# Side-chain swaps in a minibinder against YbdM

A tryptophan, set between a lysine-rich loop and a run of tyrosine-bearing helices, marked the site studied here on YbdM, a putative bacterial serine/threonine-protein kinase. All structures and binding outcomes below were computed, and none was measured in an experiment.

Target sequence: MAGEGRYGICLNAHSDCGSRVVIKRFKSAFIKRDNERTSVEADLLSKIDHYSIPKLLGVINENGFYGLILEEKQGDTVESKLFKHRYQFSNKEIFEIVSQLVNIIWYLHGKGIIHGDIRPPNVIINNGVIYLIDFGLSRWVDYNRYTFDIDFSYLGDFILHLLYSSFEPKKYKKLAWYNELDILPEQKLLLKRLLRLEEPYENIREVSADFYRVFGS

Starting 90-residue minibinder: MSDEELKEILKEALKKFKKIHKEIGEGNPILDSLFNLVKEVFGGLSSENLKRIGEHMSEVDFEEEGFDPEAQVHFSILMSIVEHEAEKKE

Backbone model:
């Protein structure tokens, strides 16, 4: 079994490619309630061609079993590194990881795709290279219900998780992140804008420009 | 943000905390008290009610209650939203 709590198992794909694959299996209850969502995921993935995103290799739809056959990407999830291995990310590592994630979001938003679930379980890291997985909540932008700032909010949340990896908790009182993390005022402002606590970003280009300026120094 | 957006954020946060509560062990009285407070004031998300929620959240002792590090991050993020909206509505 390739991993616990995941939808799939790890299988070799074909003799002709020899590649390992992940099968993302959907439970019958999810198929009936979320049929449009599972159809959208396959459609979105079929239009993506990016090294940092596992390719959709096929679809299985047999006798109450529905699954996506996906390219396997090697590495640990950021969730596993943070909470299973208690890994502490340095400022350099945070910059390098988030830079790659910003570039992936730039690619997706350029195609009108909102990932919708950018979280530690959905980012794989292997020797500093990241992959973004699980497009199960992804949608085409509609400039109404599904807007690009959804991914900015998730990006802000993701960066905060990395920053907290080296945080030593205080014993008296839990505080909002901007009152307990020891980061620069301009870093706080960037995160507040991502999370819509200050004037939100309009697009990923603005996010990228600020991120490189504020975290790249 | 609109009151509808804020209610949805609070609902989702409560779902996450309720799941964490079950994983740690049922019957955490401080988390149950927070759930009851949010439910009580849910129809009235005034600045005063949001301040009450934020104050209650700040009293949770994560080490004593056995909350894992992921729960701590979620709490700190949610506290920032509650504080921001309370100030905005003032």
């Amino acid at each position: 079994m390739a991993g616990e709590g995941r939808y799939g198992i790890c299988l070799n794909a074909h003799s002709d490619c020899g590649s390992r694959v992940v099968i993302k299996r959907f439970k019958s209850a999810f198929i009936k309630r979320d049929n449009e969502r599972t159809s959208v995921e396959a459609d979105l993935l079929s239009k993506i061609d990016h090294y940092s995103i596992p390719k959709l290799l096929g679809v299985i739809n047999e006798n109450g079993f529905y699954g996506l056959i996906l390219e396997e990407k090697q590495g640990d999830t950021v969730e596993s590194k943070l909470f299973k291995h208690r890994y502490q990310f340095s400022n350099k590592e945070i910059f390098e990881i988030v830079s790659q994630l910003v570039n992936i979001i730039w690619y997706l938003h350029g195609k009108g795709i909102i990932h919708g679930d950018i979280r530690p379980p959905n980012v794989i890291i292997n020797n500093g290279v990241i992959y973004l997985i699980d497009f199960g909540l992804s949608r085409w932008v509609d400039y109404n219900r599904y807007t690009f700032d959804i991914d900015f909010s998730y990006l802000g949340d993701f960066i905060l998780h990395l920053l907290y990896s080296s945080f030593e908790p205080k014993k008296y009182k839990k505080l909002a992140w901007y009152n307990e993390l020891d980061i620069l005022p301009e870093q706080k402002l960037l995160l507040k804008r991502l999370l819509r606590l200050e004037e939100p970003y309009e697009n990923i280009r603005e996010v990228s420009a600020d991120f490189y300026r504020v975290f790249g120094s | 943000m609109s009151d509808e957006e804020l209610k949805e954020i609070l609902k989702e946060a409560l779902k996450k905390f309720k799941k964490i509560h079950k994983e740690i062990g049922e019957g955490n009285p401080i988390l149950d008290s927070l759930f009851n407070l949010v439910k009580e004031v849910f129809g009235g998300l005034s600045s005063e009610n949001l301040k009450r929620i934020g104050e209650h959240m700040s009293e949770v002792d994560f080490e004593e209650e056995g909350f894992d590090p992921e729960a701590q991050v979620h709490f700190s993020i949610l506290m920032s939203i509650v504080e921001h909206e309370a100030e905005k509505k003032e």

The starting binder met the target mainly through its fourth helix. Binder Val73 and Ile77 lay against target Asp157, Leu160, His161 and Tyr164, while binder Ser76 and Ser80 touched target Trp177. Every swap was made in the binder, and each mutant was compared with the current lead, the best design at that point.

## G44D

Binder Gly44 sat in a loop with no lasting target contact. Following G44D, the binder was predicted to bind more strongly, and the swap was kept. Asp44 made no lasting contact either, although binder Phe75 now rested on target Lys174. The benefit may have come indirectly, through the shape of the loop.

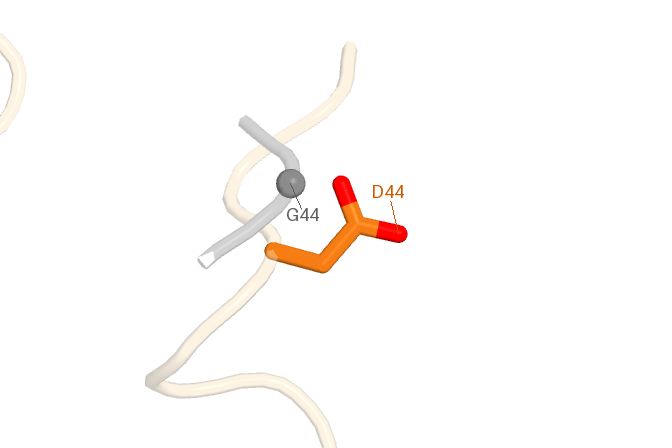
G44D, with no target residue near enough to draw; close-ups show old side chains in gray, new ones in orange and target residues in blue. In every panel, a dashed line is a polar contact in that particular model; some don't hold up in repeat predictions, and the text doesn't count them.

## F62S+V73L

Binder loop residue Phe62 touched target Lys174, and Val73 in helix 4 touched target His161 and Tyr164. With both swaps in place, the modelled target was engaged far worse than by the current lead, and the pair was dropped. No reliable binding position emerged, so contacts could not show which swap was responsible.

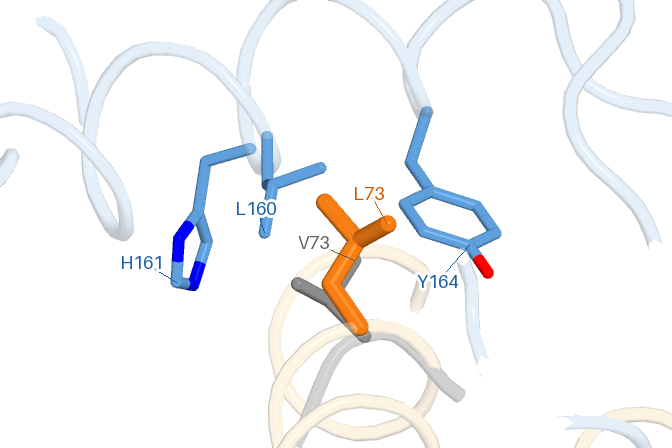
V73L laid onto the earlier pose, beside target Leu160, His161 and Tyr164.

## H56F+E59D

Neither His56 nor Glu59, in binder helix 3, held a target contact. For this mutant, predicted binding improved greatly, and it became the current lead. The new side chains also lacked steady contacts, but binder Ile24, Glu26 and Pro29 now reached target Arg119, Arg6 and Tyr154, respectively, while binder Pro69 and Ser76 lost some contacts. The binder may have settled in a way that recruited this loop, though neither swap could be credited alone.

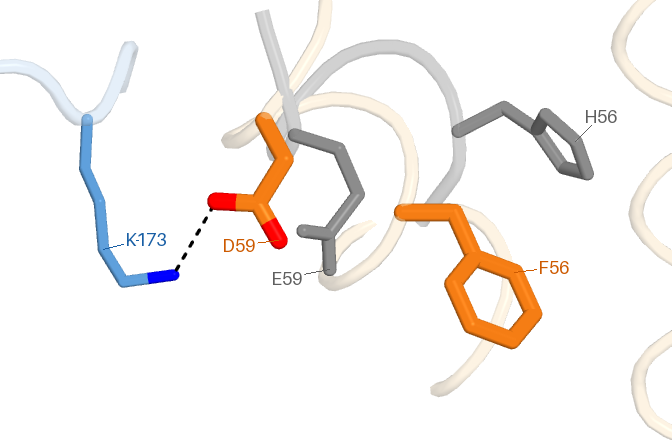
H56F+E59D, shown with target Lys173.

## E26K+I30Y

Binder loop residue Glu26 lay against target Arg6, and Ile30 in helix 2 against target Tyr154. The computed effect on binding was strongly unfavorable, and the lead stood. Neither new residue kept its contact, and binder Ile24, Pro29 and Leu31 also lost contacts. Charge repulsion from lysine or the bulk of tyrosine could have lifted this region away.

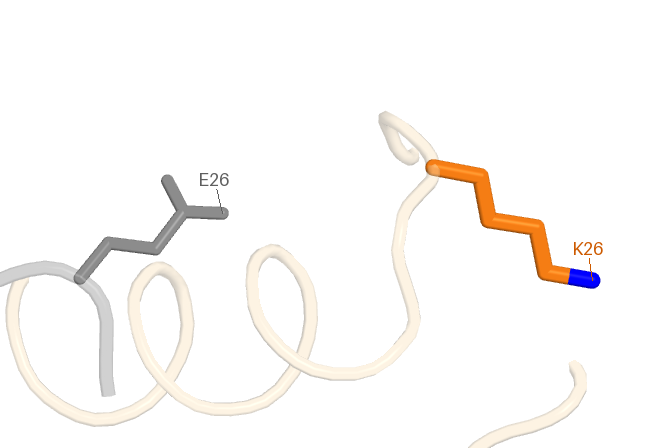
E26K, with the old binder laid onto the new pose and no target residue close enough to draw.

## F62S

Binder Phe62 rested its ring on target Lys174. After F62S, the modelled interface was about as stable as before, so the swap was not kept. Ser62 hydrogen-bonded to the same lysine, perhaps offsetting the loss of the ring and of a backbone bond from binder Val60. This cast suspicion on V73L in the earlier pair, although the lead had changed since.

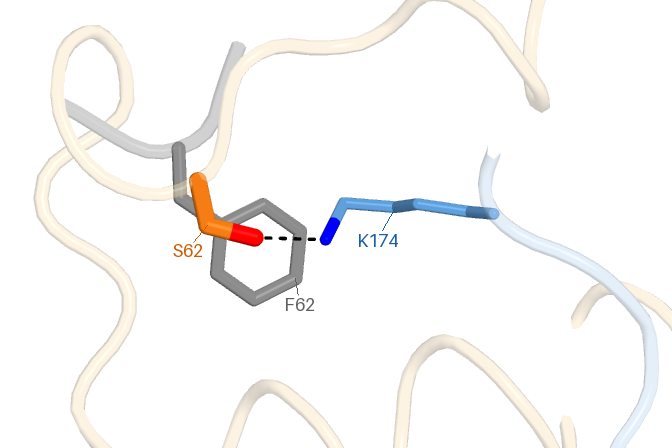
F62S beside target Lys174.

## I24L+M57L

Next came a pair at binder loop residue Ile24, which lay on target Arg119, and Met57 in helix 3, which grazed target Lys174. It made little difference to predicted binding and was set aside. Leu24 only brushed the arginine and Leu57 had no steady contact, suggesting that some loosening here was tolerable.

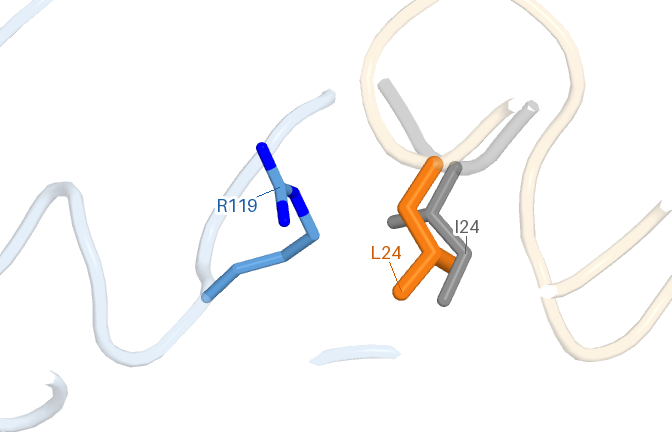
I24L beside target Arg119.

## S58N+F62W

Ser58 in binder helix 3 touched target Lys173 and shared a backbone hydrogen bond with target Lys174, the partner of binder Phe62. Following these swaps, the binder was expected to bind about as strongly as before, and the lead stayed. Trp62 still lay on Lys174, and Asn58 lost the Lys173 contact but kept the backbone bond, which needs no particular side chain. Binder Gln72 gained target Pro169, while binder Val60 lost its backbone bond.

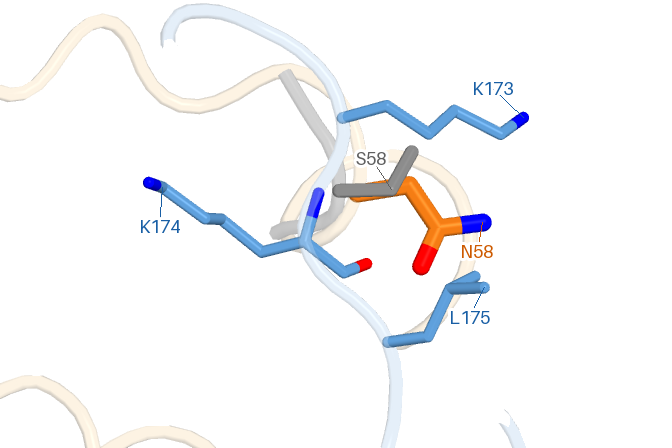
S58N with target Lys173, Lys174 and Leu175.

## V73I

Binder Val73 nestled among target Leu160, His161 and Tyr164. With V73I in place, predicted engagement roughly matched that of the current lead, which was retained. Ile73 kept the histidine and tyrosine contacts but lost the leucine. Isoleucine branches next to the backbone as valine does, which may suit this spot.

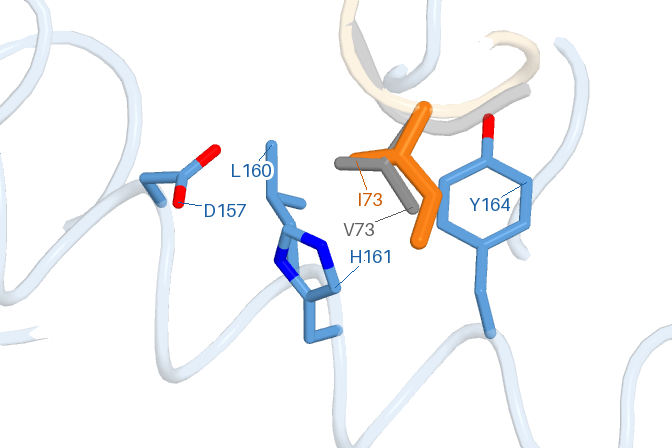
V73I among target Asp157, Leu160, His161 and Tyr164.

## E70F

Glu70 in binder helix 4 touched target Phe83 and sat near the like charge of target Glu79. For the E70F mutant, predicted binding deteriorated sharply, and it was discarded. No dependable pose remained to inspect. The rigid ring may have fitted too poorly for any relief from repulsion to matter.

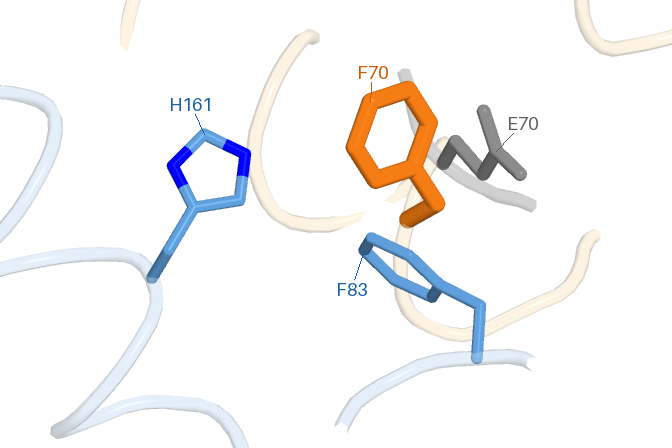
E70F with target Phe83 and His161.

## L31I+H84N

Leu31 in binder helix 2 touched target Ser153, Leu195 and Arg196, and His84 in helix 4 touched target Leu197. The computed effect on binding was essentially nil, leaving the lead unchanged. Ile31 lost only the arginine and Asn84 still reached Leu197, so enough packing apparently survived.

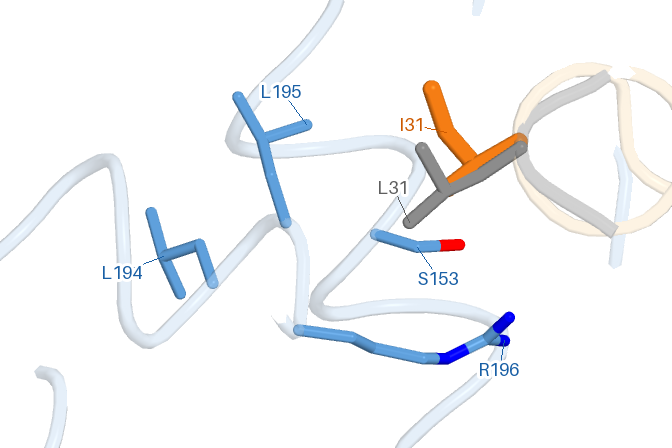
L31I among target Ser153, Leu194, Leu195 and Arg196.

## E70M

This swap again replaced binder Glu70, beside target Glu79 and Phe83. Afterwards the predicted interface was about as stable as before, and the mutant was not adopted. Met70 lay against target Glu79, Phe83 and Pro121. A flexible chain seemed to fit where phenylalanine had not, yet removing the like charge brought no evident gain.

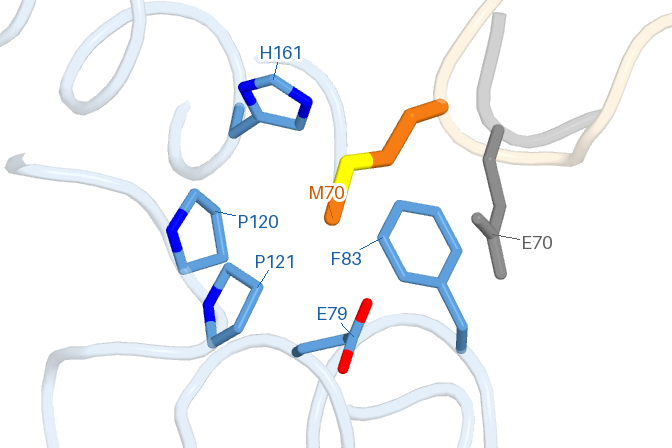
E70M with target Glu79, Phe83, Pro120, Pro121 and His161.

## E26R

Binder Glu26, resting on target Arg6, was changed on its own here. The swap left predicted binding much the same and was not carried forward. Arg26 kept the contact and added a hydrogen bond involving backbone. Since a positive charge was tolerated, I30Y became the likelier cause of the E26K+I30Y loss.

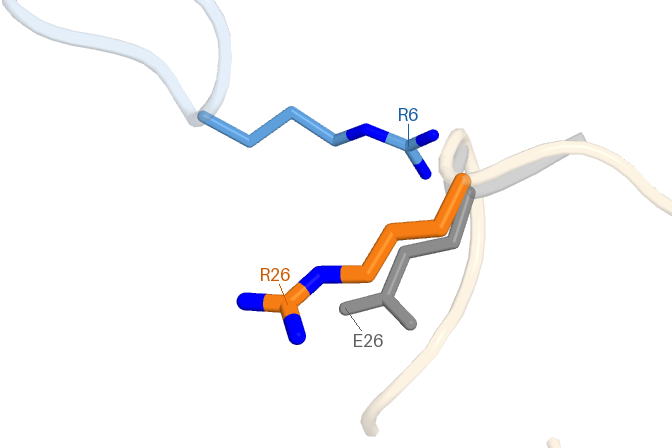
E26R beside target Arg6.

## S76D

Ser76 in binder helix 4 hydrogen-bonded to target Tyr164 and sat against target Trp177. Following S76D, the binder was predicted to bind far more weakly, and the swap was rejected. No convincing pose was found. A larger, charged side chain was probably hard to bury here, especially near target Glu180.

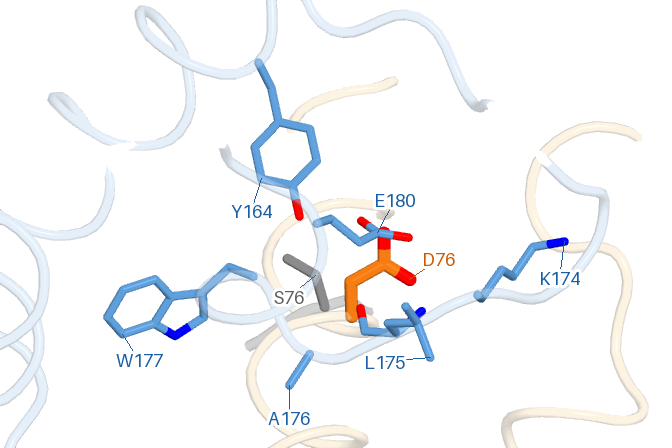
S76D laid onto the earlier pose, with target Tyr164, Lys174, Leu175, Ala176, Trp177 and Glu180.

## L31I

Binder Leu31 spanned target Ser153, Leu195 and Arg196. With L31I alone, the modelled target was engaged about as well as by the current lead, which stayed. Ile31 again gave up only the arginine. The resemblance to L31I+H84N suggested that neither swap had masked an effect of the other.

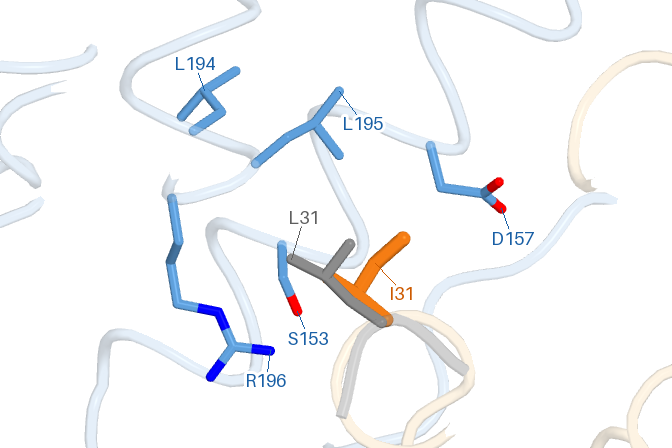
L31I with target Ser153, Asp157, Leu194, Leu195 and Arg196.

## I30E+F62L

Binder Ile30 leaned on target Tyr154, and binder Phe62 on target Lys174. For this mutant, expected binding deteriorated greatly, and both swaps were dropped. Glu30 lost the tyrosine, Leu62 only grazed the lysine, and binder Ile24, Glu26 and Pro29 lost their contacts. The echo of E26K+I30Y hinted that position 30 needed a compact hydrophobic residue, but F62L could also have contributed.

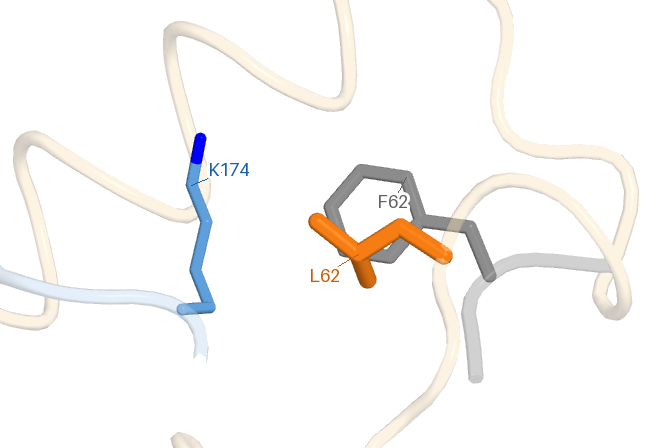
F62L beside target Lys174.

## I24Y

Binder Ile24 lay along target Arg119. The computed effect of I24Y on binding was unfavorable, so the lead stood. Tyr24 held no steady contact, and the binder shifted, losing contacts at its Glu26, Pro29 and Leu31. Binder Ile9 and Glu12 met target Arg196 instead, the latter through a salt bridge, and binder Lys16 reached target Tyr154. The ring was perhaps too bulky for the earlier arrangement.

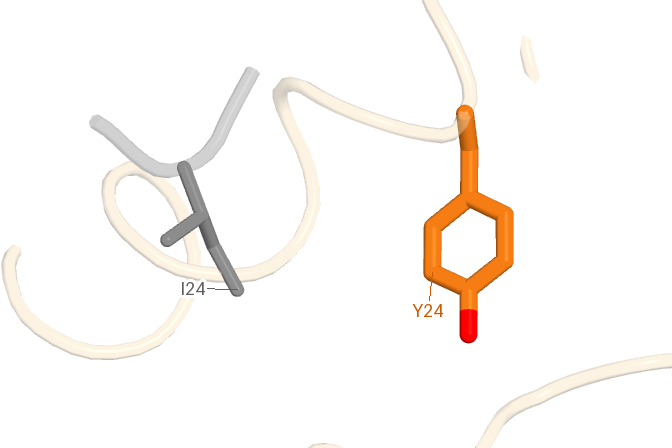
I24Y, with the old binder laid onto the new pose and no target residue near enough to draw.

## F62W

Binder Phe62 lay against target Lys174. After F62W alone, the modelled interface was far less stable, and the swap was discarded. Trp62 still touched the lysine, but the pose moved. Binder Ile24, Glu26 and Pro29 lost their contacts as binder Glu5 gained a salt bridge to target Arg196. Tryptophan had been tolerated alongside S58N, so size alone was no explanation, and the local contacts did not account for the difference.

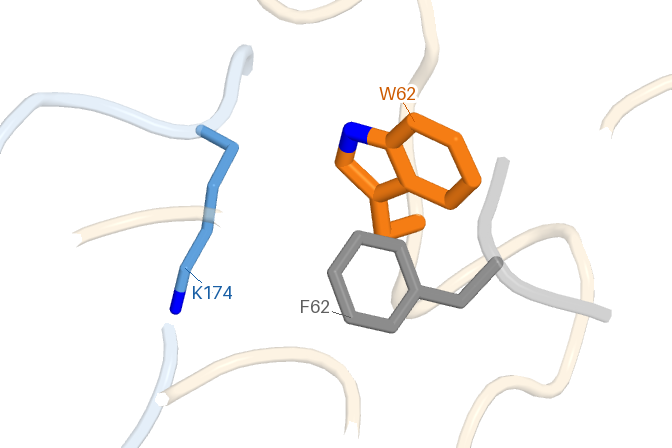
F62W beside target Lys174.

## G44D+H56F+E59D

The best design carried these three swaps and was predicted to bind far better than the start, with a confidently modelled interface.

Final sequence: MSDEELKEILKEALKKFKKIHKEIGEGNPILDSLFNLVKEVFGDLSSENLKRIGEFMSDVDFEEEGFDPEAQVHFSILMSIVEHEAEKKE

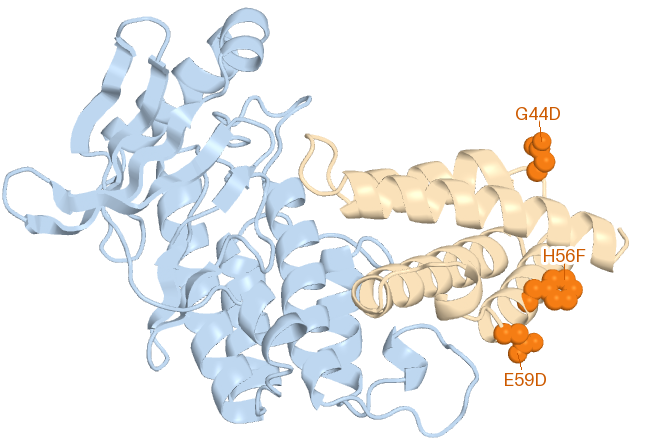
The whole final complex, with the target pale blue, the binder pale orange and side chains that differ from the start as orange spheres.

## What this target wants

The predictions favored a helix laid across target Leu160, His161, Tyr164, Trp177 and Tyr178. On that binder helix, they favored valine or isoleucine at 73, a small hydrogen-bonding serine at 76, and flexible glutamate or methionine at 70. Binder Ile77 and Met79 added packing, and His74, Ser80 and Glu83 added hydrogen bonds, although none of these was varied.

They also favored a second patch, with binder residues 24 to 31 against target Arg6, Arg119, Ser153 and Tyr154. Isoleucine or leucine served at 24 and 31, glutamate or arginine served at 26, and Ile30 seemed best retained. At target Lys174, binder position 62 could offer phenylalanine packing or a serine hydrogen bond.

The predictions disfavored E70F, S76D, I24Y and F62W alone, while V73L, I30Y and I30E were suspect only from paired swaps. The predicted gains came from positions with no steady target contact, so residues outside the interface deserved attention too.